The target is a DUF3168 domain-containing protein.

Target sequence: MKSLEVGKEIYSLLNGDARLTTLVENKIYPIIVEKETTYPFIVYKRSNIIPDYTKDFHLKDNVIIDIICVSNDYAQGIEIAEIVRDILEDKRTKDIQSIKLESADEDFIDDAYVQTLSFNLTINK

Starting nanobody sequence: QLQLVESGGGLVQAGGSMRLSCAASRNLYFYYMGWHRQAPGKQRELVAKIEFGVPDYADSVKGRFTISRDNTKNTVYLQMNSLKVEDTAVYYCAASNWILTRFYWGQGTQVTVSS

This is the structural model for those sequences.
Amino acid sequence: MKSLEVGKEIYSLLNGDARLTTLVENKIYPIIVEKETTYPFIVYKRSNIIPDYTKDFHLKDNVIIDIICVSNDYAQGIEIAEIVRDILEDKRTKDIQSIKLESADEDFIDDAYVQTLSFNLTINK
Amino acid sequence: QLQLVESGGGLVQAGGSMRLSCAASRNLYFYYMGWHRQAPGKQRELVAKIEFGVPDYADSVKGRFTISRDNTKNTVYLQMNSLKVEDTAVYYCAASNWILTRFYWGQGTQVTVSS
């Protein structure tokens, strides 16, 4: 799997979890939010690719994905973020060797509570 | 909630260069940024925007103006080269929250290009 396409697998993992979809339904968006969407929702975004060039050639990429959990209720935002972490942290798939949480940030912007989880994905070549 | 403060305007000769700065009151991770301008008696028009790191420019300034952002300083820049008298305007920094579609304006800075 190409590291630029990892968002498709992240979407599949998130959308495949009933706990998460009970809270956010199908409101899991790549980068841009649909107009007139409602709280709560999730946005995911690739923020970086860090190639690992060893003396053994290009063996893997590290991809940073931000999962942005948005709600008008603080506790719900935390609940969503904790479910996202449970789905993704330490997950392994055929194409993803590991997923590690790099950081978790919270903010209040305009009228919404925002939990941003940054994951480092190690992608097999 | 987001406050934007422009600086760097003033008087410049035609053919000259000037850099505008826009300082934001918080990090800009959730915001698209842009510059608009309003000449006397004219409507405010988009000059440049940067969305997901991709700049876009009005035809009248392409090749002369460059938008950039420095997220470590919460600042957006507009580098203006080869200035023309018709670039004379008040320049406004603008921000759009790309999650919540809210829009914010700065107070503006005057740019005057003399012949």

All structures and binding effects described here come from computation rather than measurement.

Design 1. As a result of I99L, predicted affinity toward the target drops. The binder's I99, in CDR3, rests against F41 on a target strand. Leucine is just as hydrophobic but branches farther from the backbone, so side-chain shape may matter here. The variant cannot be placed reliably on the target, and the starting design remains the parent sequence.

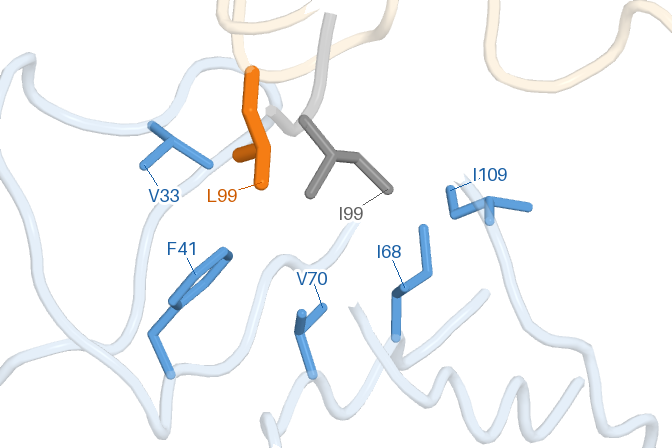
I99L laid onto the parent's pose near target F41, I68 and V70, with the old side chain gray, the new one orange and target residues blue. Only one of the repeated predictions is pictured each time, with dashes for its possible hydrogen bonds; the text goes by what most predictions agree on, which may be fewer bonds.

Design 2. Put simply, Y32F/T101Y is predicted to make the binder stick more tightly. In CDR1, Y32 only grazes target I32, and F32 makes no lasting contact. In CDR3, T101 has no stable partner, whereas Y101 lies against target V33 and K35 and hydrogen-bonds to the V33 backbone. The longer reach of tyrosine toward this target loop is a plausible cause, though the two changes are not separated here. Both enter the parent sequence.

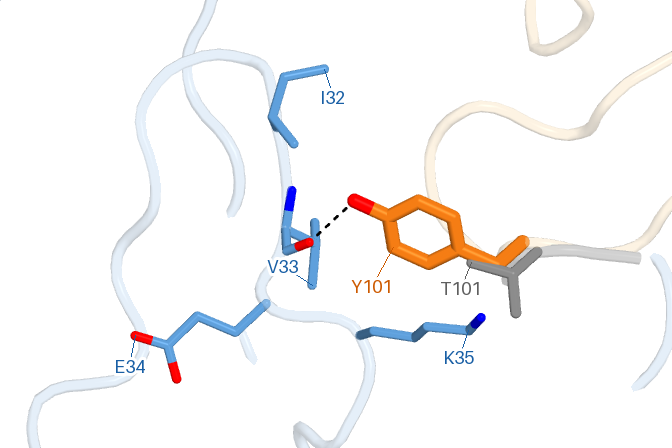
T101Y beside target I32, V33, E34 and K35.

Design 3. For W98D/Y101K, the computed consequence for complex formation is a large loss. In the parent's CDR3, W98 leans on target K45 and I68, while Y101 meets target V33 and K35. With both rings replaced by charged groups, no dependable binding pose emerges. Lost aromatic packing is a likely reason, but the blame cannot be divided between the changes. Neither is kept.

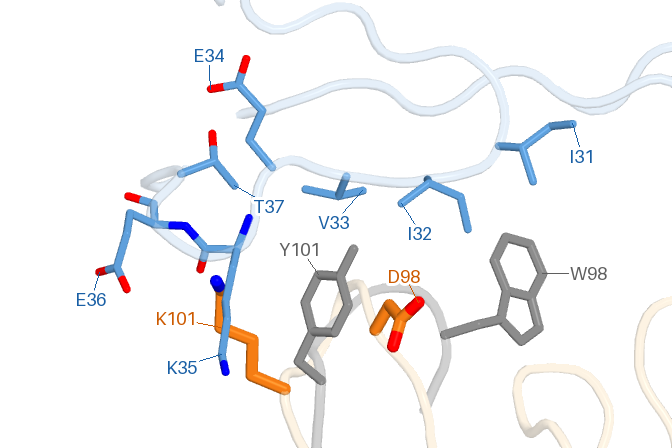
W98D/Y101K laid onto the parent's pose along target residues I31 to T37.

Design 4. With Y29W, much of the predicted affinity is lost. Y29 in CDR1 hydrogen-bonds to D66 on a target strand. Tryptophan is bulkier and lacks the hydroxyl, so it probably cannot offer a donor in the same place. The variant's position on the target is uncertain, and the parent sequence keeps Y29.

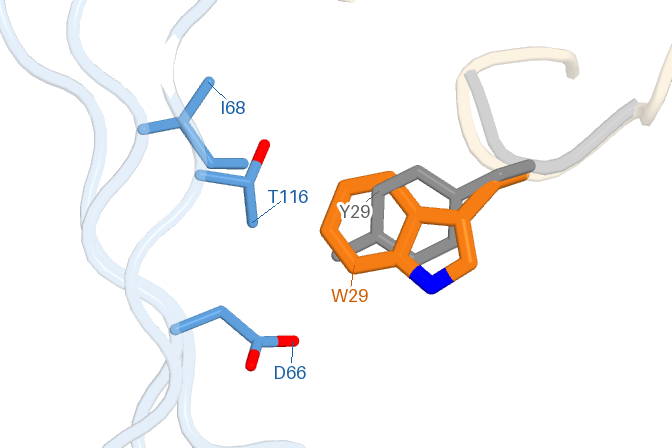
Y29W near target D66, I68 and T116.

Design 5. N97T is expected to tighten the binder's hold. N97 in CDR3 hydrogen-bonds to target D110, while T97 has no consistent target contact, so any benefit seems indirect. Elsewhere, binder W98 gains a backbone-to-backbone hydrogen bond with target V33, binder F32 reaches target I32, and binder I99 trades target F41 for V114. In exchange, binder Y101 loses its bond to the target V33 backbone and binder R102 stops packing against target D110. The beta-branched threonine may favor a CDR3 shape that fits better overall. T97 joins the parent sequence.

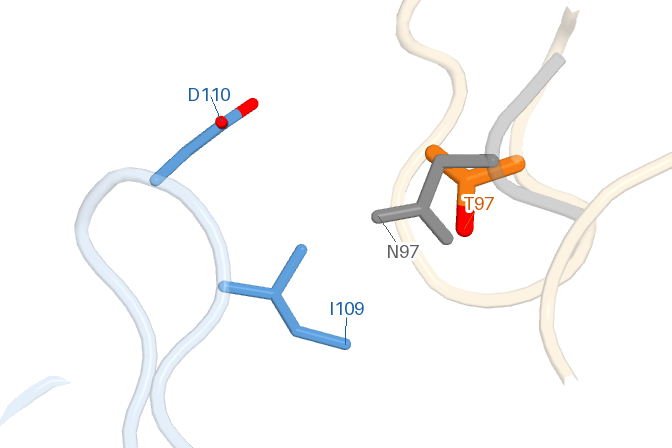
N97T near target I109 and D110.

Design 6. The modelled effect of L100K on complex formation is a large loss. L100 in CDR3 sits among target Y39, I109 and A112, a mostly nonpolar patch. Lysine would bring a charge that is costly to bury there, which may be why the variant finds no convincing binding mode. L100 stays.

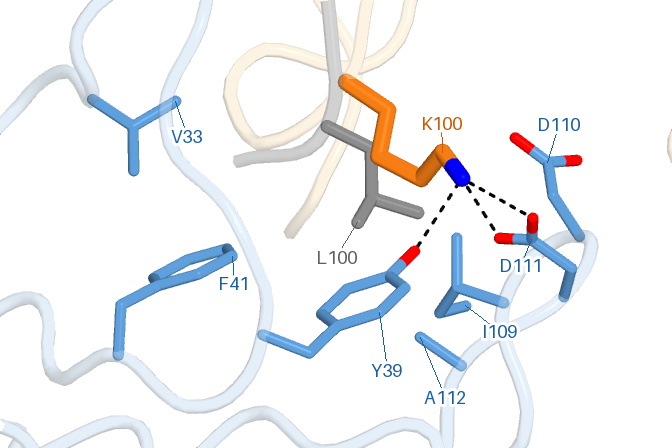
L100K among target Y39, F41, I109 and A112.

Design 7. As a result of R102Y, predicted affinity falls sharply. R102 in CDR3 forms salt bridges with D110 and D111, adjacent acids on a target loop. A neutral tyrosine cannot replace that charge pairing, the likely source of the loss, although the variant's pose is too uncertain to show its contacts. The change is dropped.

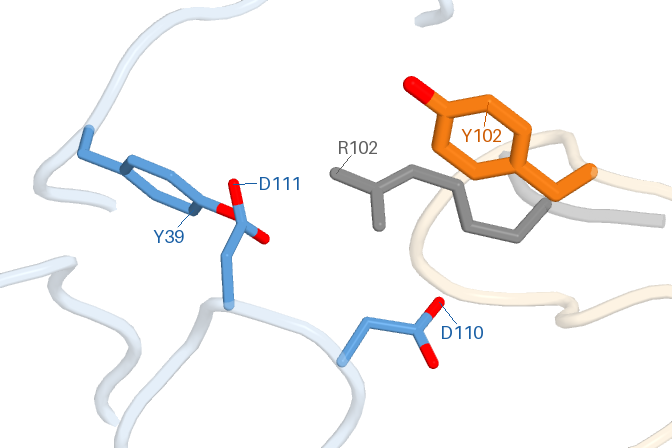
R102Y laid onto the parent's pose near target Y39, D110 and D111.

Design 8. Y101W/Y104N makes the binder stick less tightly in the prediction. Within CDR3, W101 keeps the contact that Y101 makes with target K35 and adds packing against target I32 and a hydrogen bond to the V33 backbone. N104, however, loses both the hydrogen bond and the packing that Y104 provides at target D110. Binder R102 now presses against that aspartate, but binder R26 leaves target I109, and the backbone bond between binder W98 and target V33 disappears. Shortening residue 104 may outweigh the added contacts at 101, though neither change is isolated. The parent sequence stands.

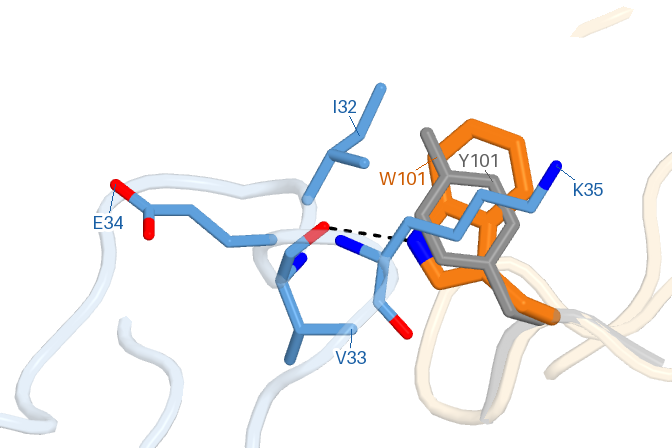
Y101W beside target I32, V33, E34 and K35.

Design 9. For R102K, the computed consequence is a loss in complex formation. K102 lies against target D110 but makes neither of the salt bridges that arginine forms with D110 and D111. Binder R26 also loses its contact with target I109. Positive charge alone appears insufficient, perhaps because arginine's broad guanidinium group spans neighboring carboxylates better than a single amine can. R102 is retained.

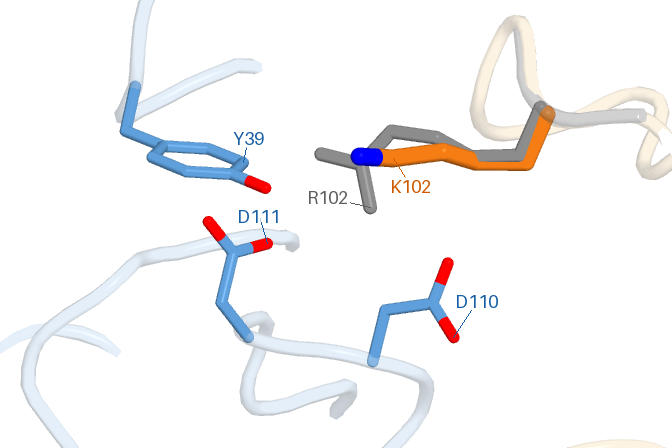
R102K near target Y39, D110 and D111.

Design 10. With N27F, a large share of predicted affinity is lost. N27 in CDR1 only brushes target D107, and the variant has no trustworthy pose, so the contacts do not explain a loss this size. A bulky ring might disturb the loop next to binder R26. The parent sequence keeps N27.

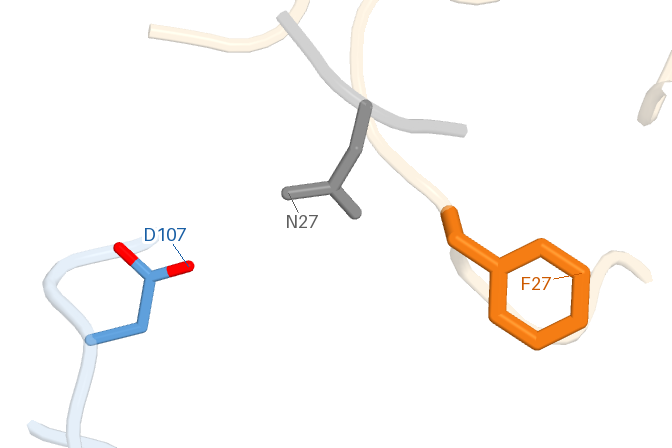
N27F near target D107.

Design 11. Put simply, I99L/L100F is predicted to make the binder stick far less tightly. In the parent's CDR3, I99 touches target I68 and V114, and L100 touches target Y39, I109 and A112. Both replacements are hydrophobic, yet the variant settles into no clear pose. This surface seems to select for size and shape, though the cost of F100 alone is unknown. Both changes are discarded.

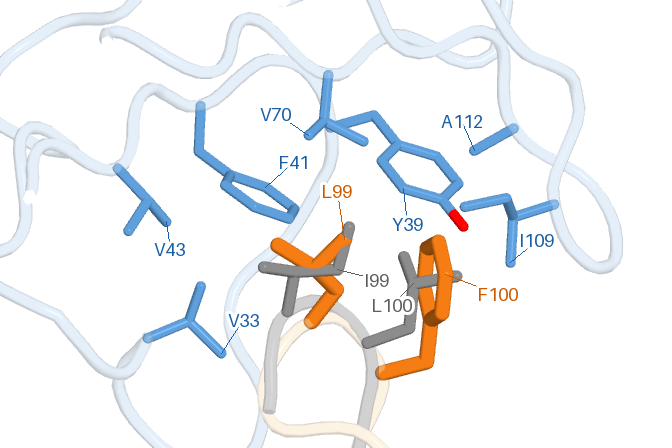
I99L/L100F among target Y39, F41, V43, V70, I109 and A112.

Design 12. The modelled effect of Y104W on complex formation is a loss. At the end of CDR3, Y104 both hydrogen-bonds to and rests on target D110, whereas W104 lies against target I109, which binder R26 no longer touches. New contacts appear from binder Q1 to the target D110 backbone, from binder W98 to target V43 and from binder R102 to target D110. They apparently do not make up for the tyrosine's interactions, and Y104 stays.

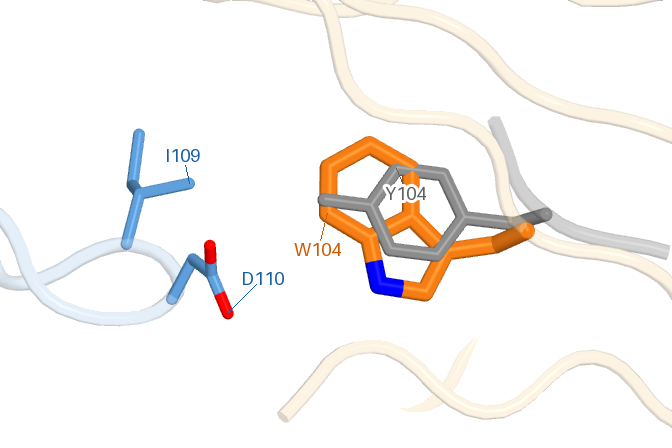
Y104W near target I109 and D110.

Design 13. As a result of Y101G, predicted affinity declines. Glycine removes the CDR3 ring that lies against target K35 and makes no stable contact itself. Binder F32 and W98 lose their respective links to I32 and the V33 backbone on the same target loop, and binder R26 leaves target I109. Binder T97 picks up target D110 and binder L100 picks up target F41, without restoring the balance. Tyrosine may help hold CDR3 against the target loop in a way flexible glycine cannot. Y101 is kept.

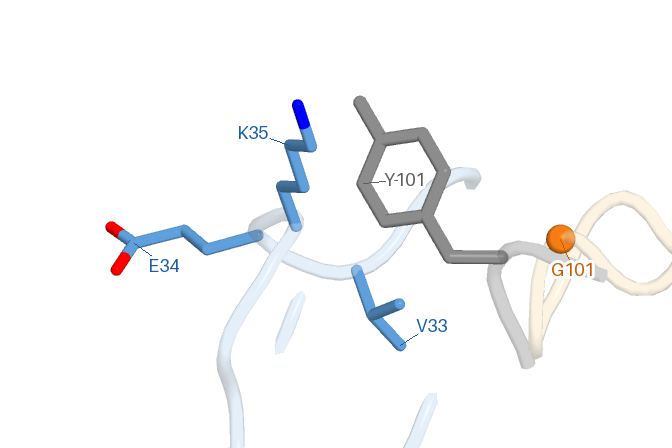
Y101G beside target V33, E34 and K35.

Design 14. W98Y/R102W is expected to loosen the binder's hold greatly. In the parent, W98 spans target I31, K45 and I68 and pairs its backbone with target V33, while R102 bridges target D110 and D111. The variant, which cannot be positioned with confidence, has a smaller ring at 98 and no charge at 102. Given the result for R102Y, losing arginine could be enough, so the effect of W98Y remains open. The parent sequence is unchanged.

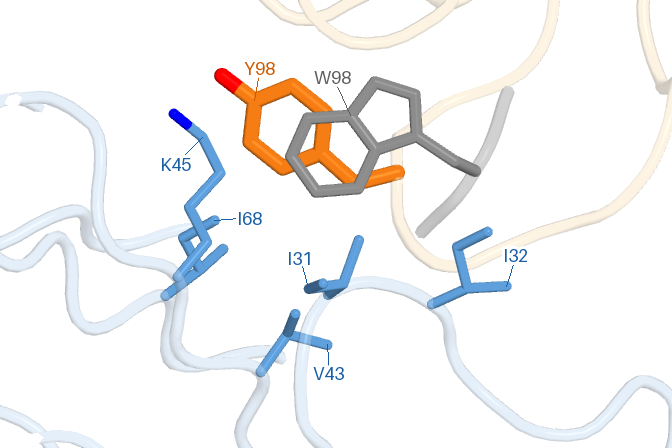
W98Y among target I31, I32, V43, K45 and I68.

Design 15. For I99L, now on the parent carrying Y32F/N97T/T101Y, the computed consequence is a loss in complex formation. L99 keeps isoleucine's contacts with target I68 and V114 and adds V43 and V70. However, the backbone bond from binder W98 to target V33 is gone, as is the contact of binder R26 with target I109. Leucine may touch more of the strands at the price of shifting its neighbors. Isoleucine is favored in both backgrounds and stays.

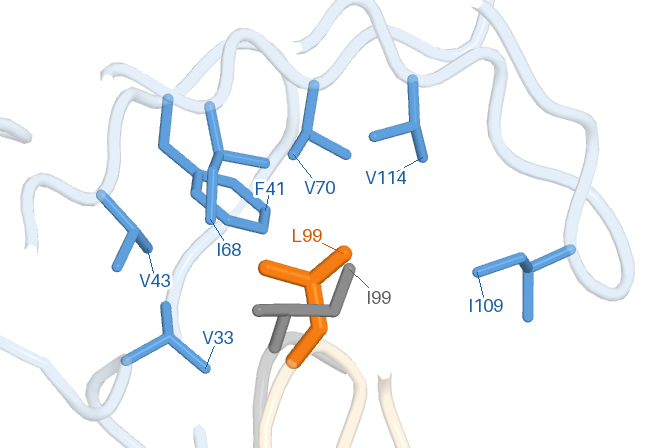
I99L among target V43, I68, V70 and V114.

Design 16. With S96F, predicted affinity toward the target rises sharply. S96 in CDR3 has no lasting target contact, whereas F96 rests against target I32. Binder Y101 also reaches I32, and binder L100 gains a contact with target D110. The ring probably covers a nonpolar side chain that serine is too small and polar to shield, and it does so with no existing contact lost. F96 enters the parent sequence.

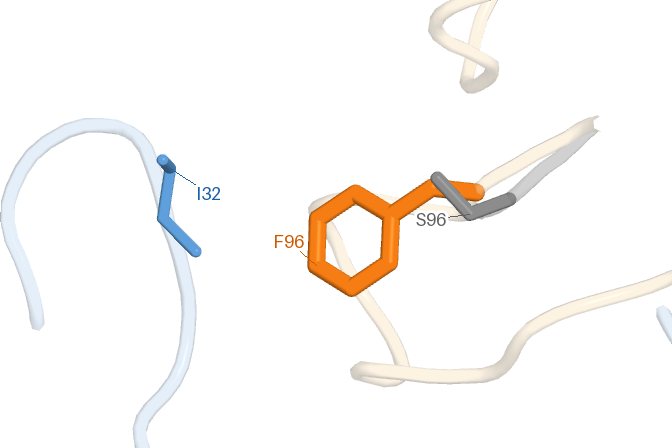
S96F beside target I32.

Design 17. Y31P makes the binder stick far less tightly in the prediction. Y31 in CDR1 has only a glancing contact with target I109, too little to explain the result, and the variant yields no reliable pose. Proline restricts the backbone and removes an amide hydrogen, so it may distort the loop carrying binder R26, Y29 and F30. The change is not kept.

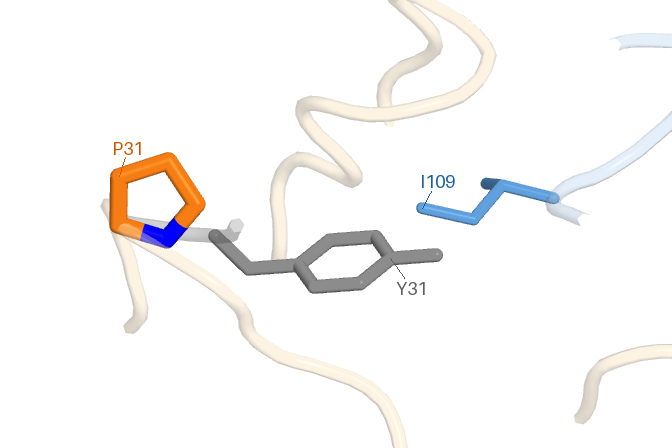
Y31P laid onto the parent's pose near target I109.

The best of the series is design 16, which carries Y32F/S96F/N97T/T101Y. It is predicted to bind far better than the starting design, and its interface is modelled with confidence.

Final sequence: QLQLVESGGGLVQAGGSMRLSCAASRNLYFYFMGWHRQAPGKQRELVAKIEFGVPDYADSVKGRFTISRDNTKNTVYLQMNSLKVEDTAVYYCAAFTWILYRFYWGQGTQVTVSS

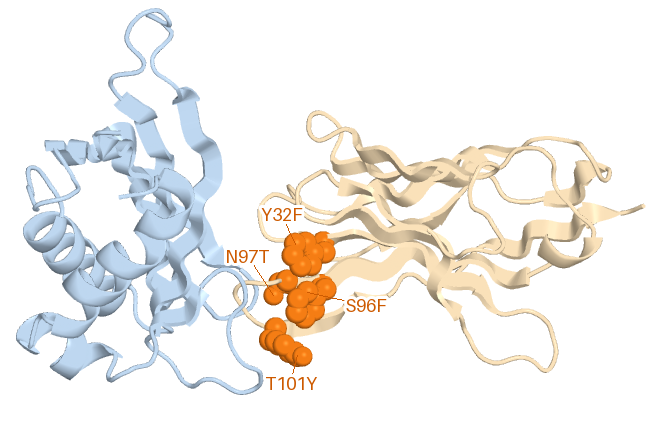
The whole final complex, with the target pale blue, the binder pale orange and the side chains that differ from the start shown as orange spheres.

The predictions favor a binder that covers the target's nonpolar strand surface with closely fitted side chains. In the final model, binder F30 meets target I68, I109 and V114, binder I99 meets target I68 and V114, and binder L100 meets target I109, D110 and A112. Isoleucine is preferred over leucine at 99, and leucine over lysine at 100. Along the target loop from I31 to K35, the favored binder presents aromatic rings at F52, F96, W98 and Y101, with W98 also reaching the strands and pairing its backbone with target V33. Threonine is favored at binder position 97, probably for its effect on loop shape.

The target's acidic residues are best matched by particular binder partners: R26 for D107, Y29 for D66, R102 for D110 and D111, and Y104 for D110. The predictions argue against even similar-looking substitutes, such as lysine at 102 or tryptophan at 29 or 104. They also disfavor glycine at 101, charges at 98 and 101 together, phenylalanine at 27 and proline at 31, the last two despite how little those positions touch the target.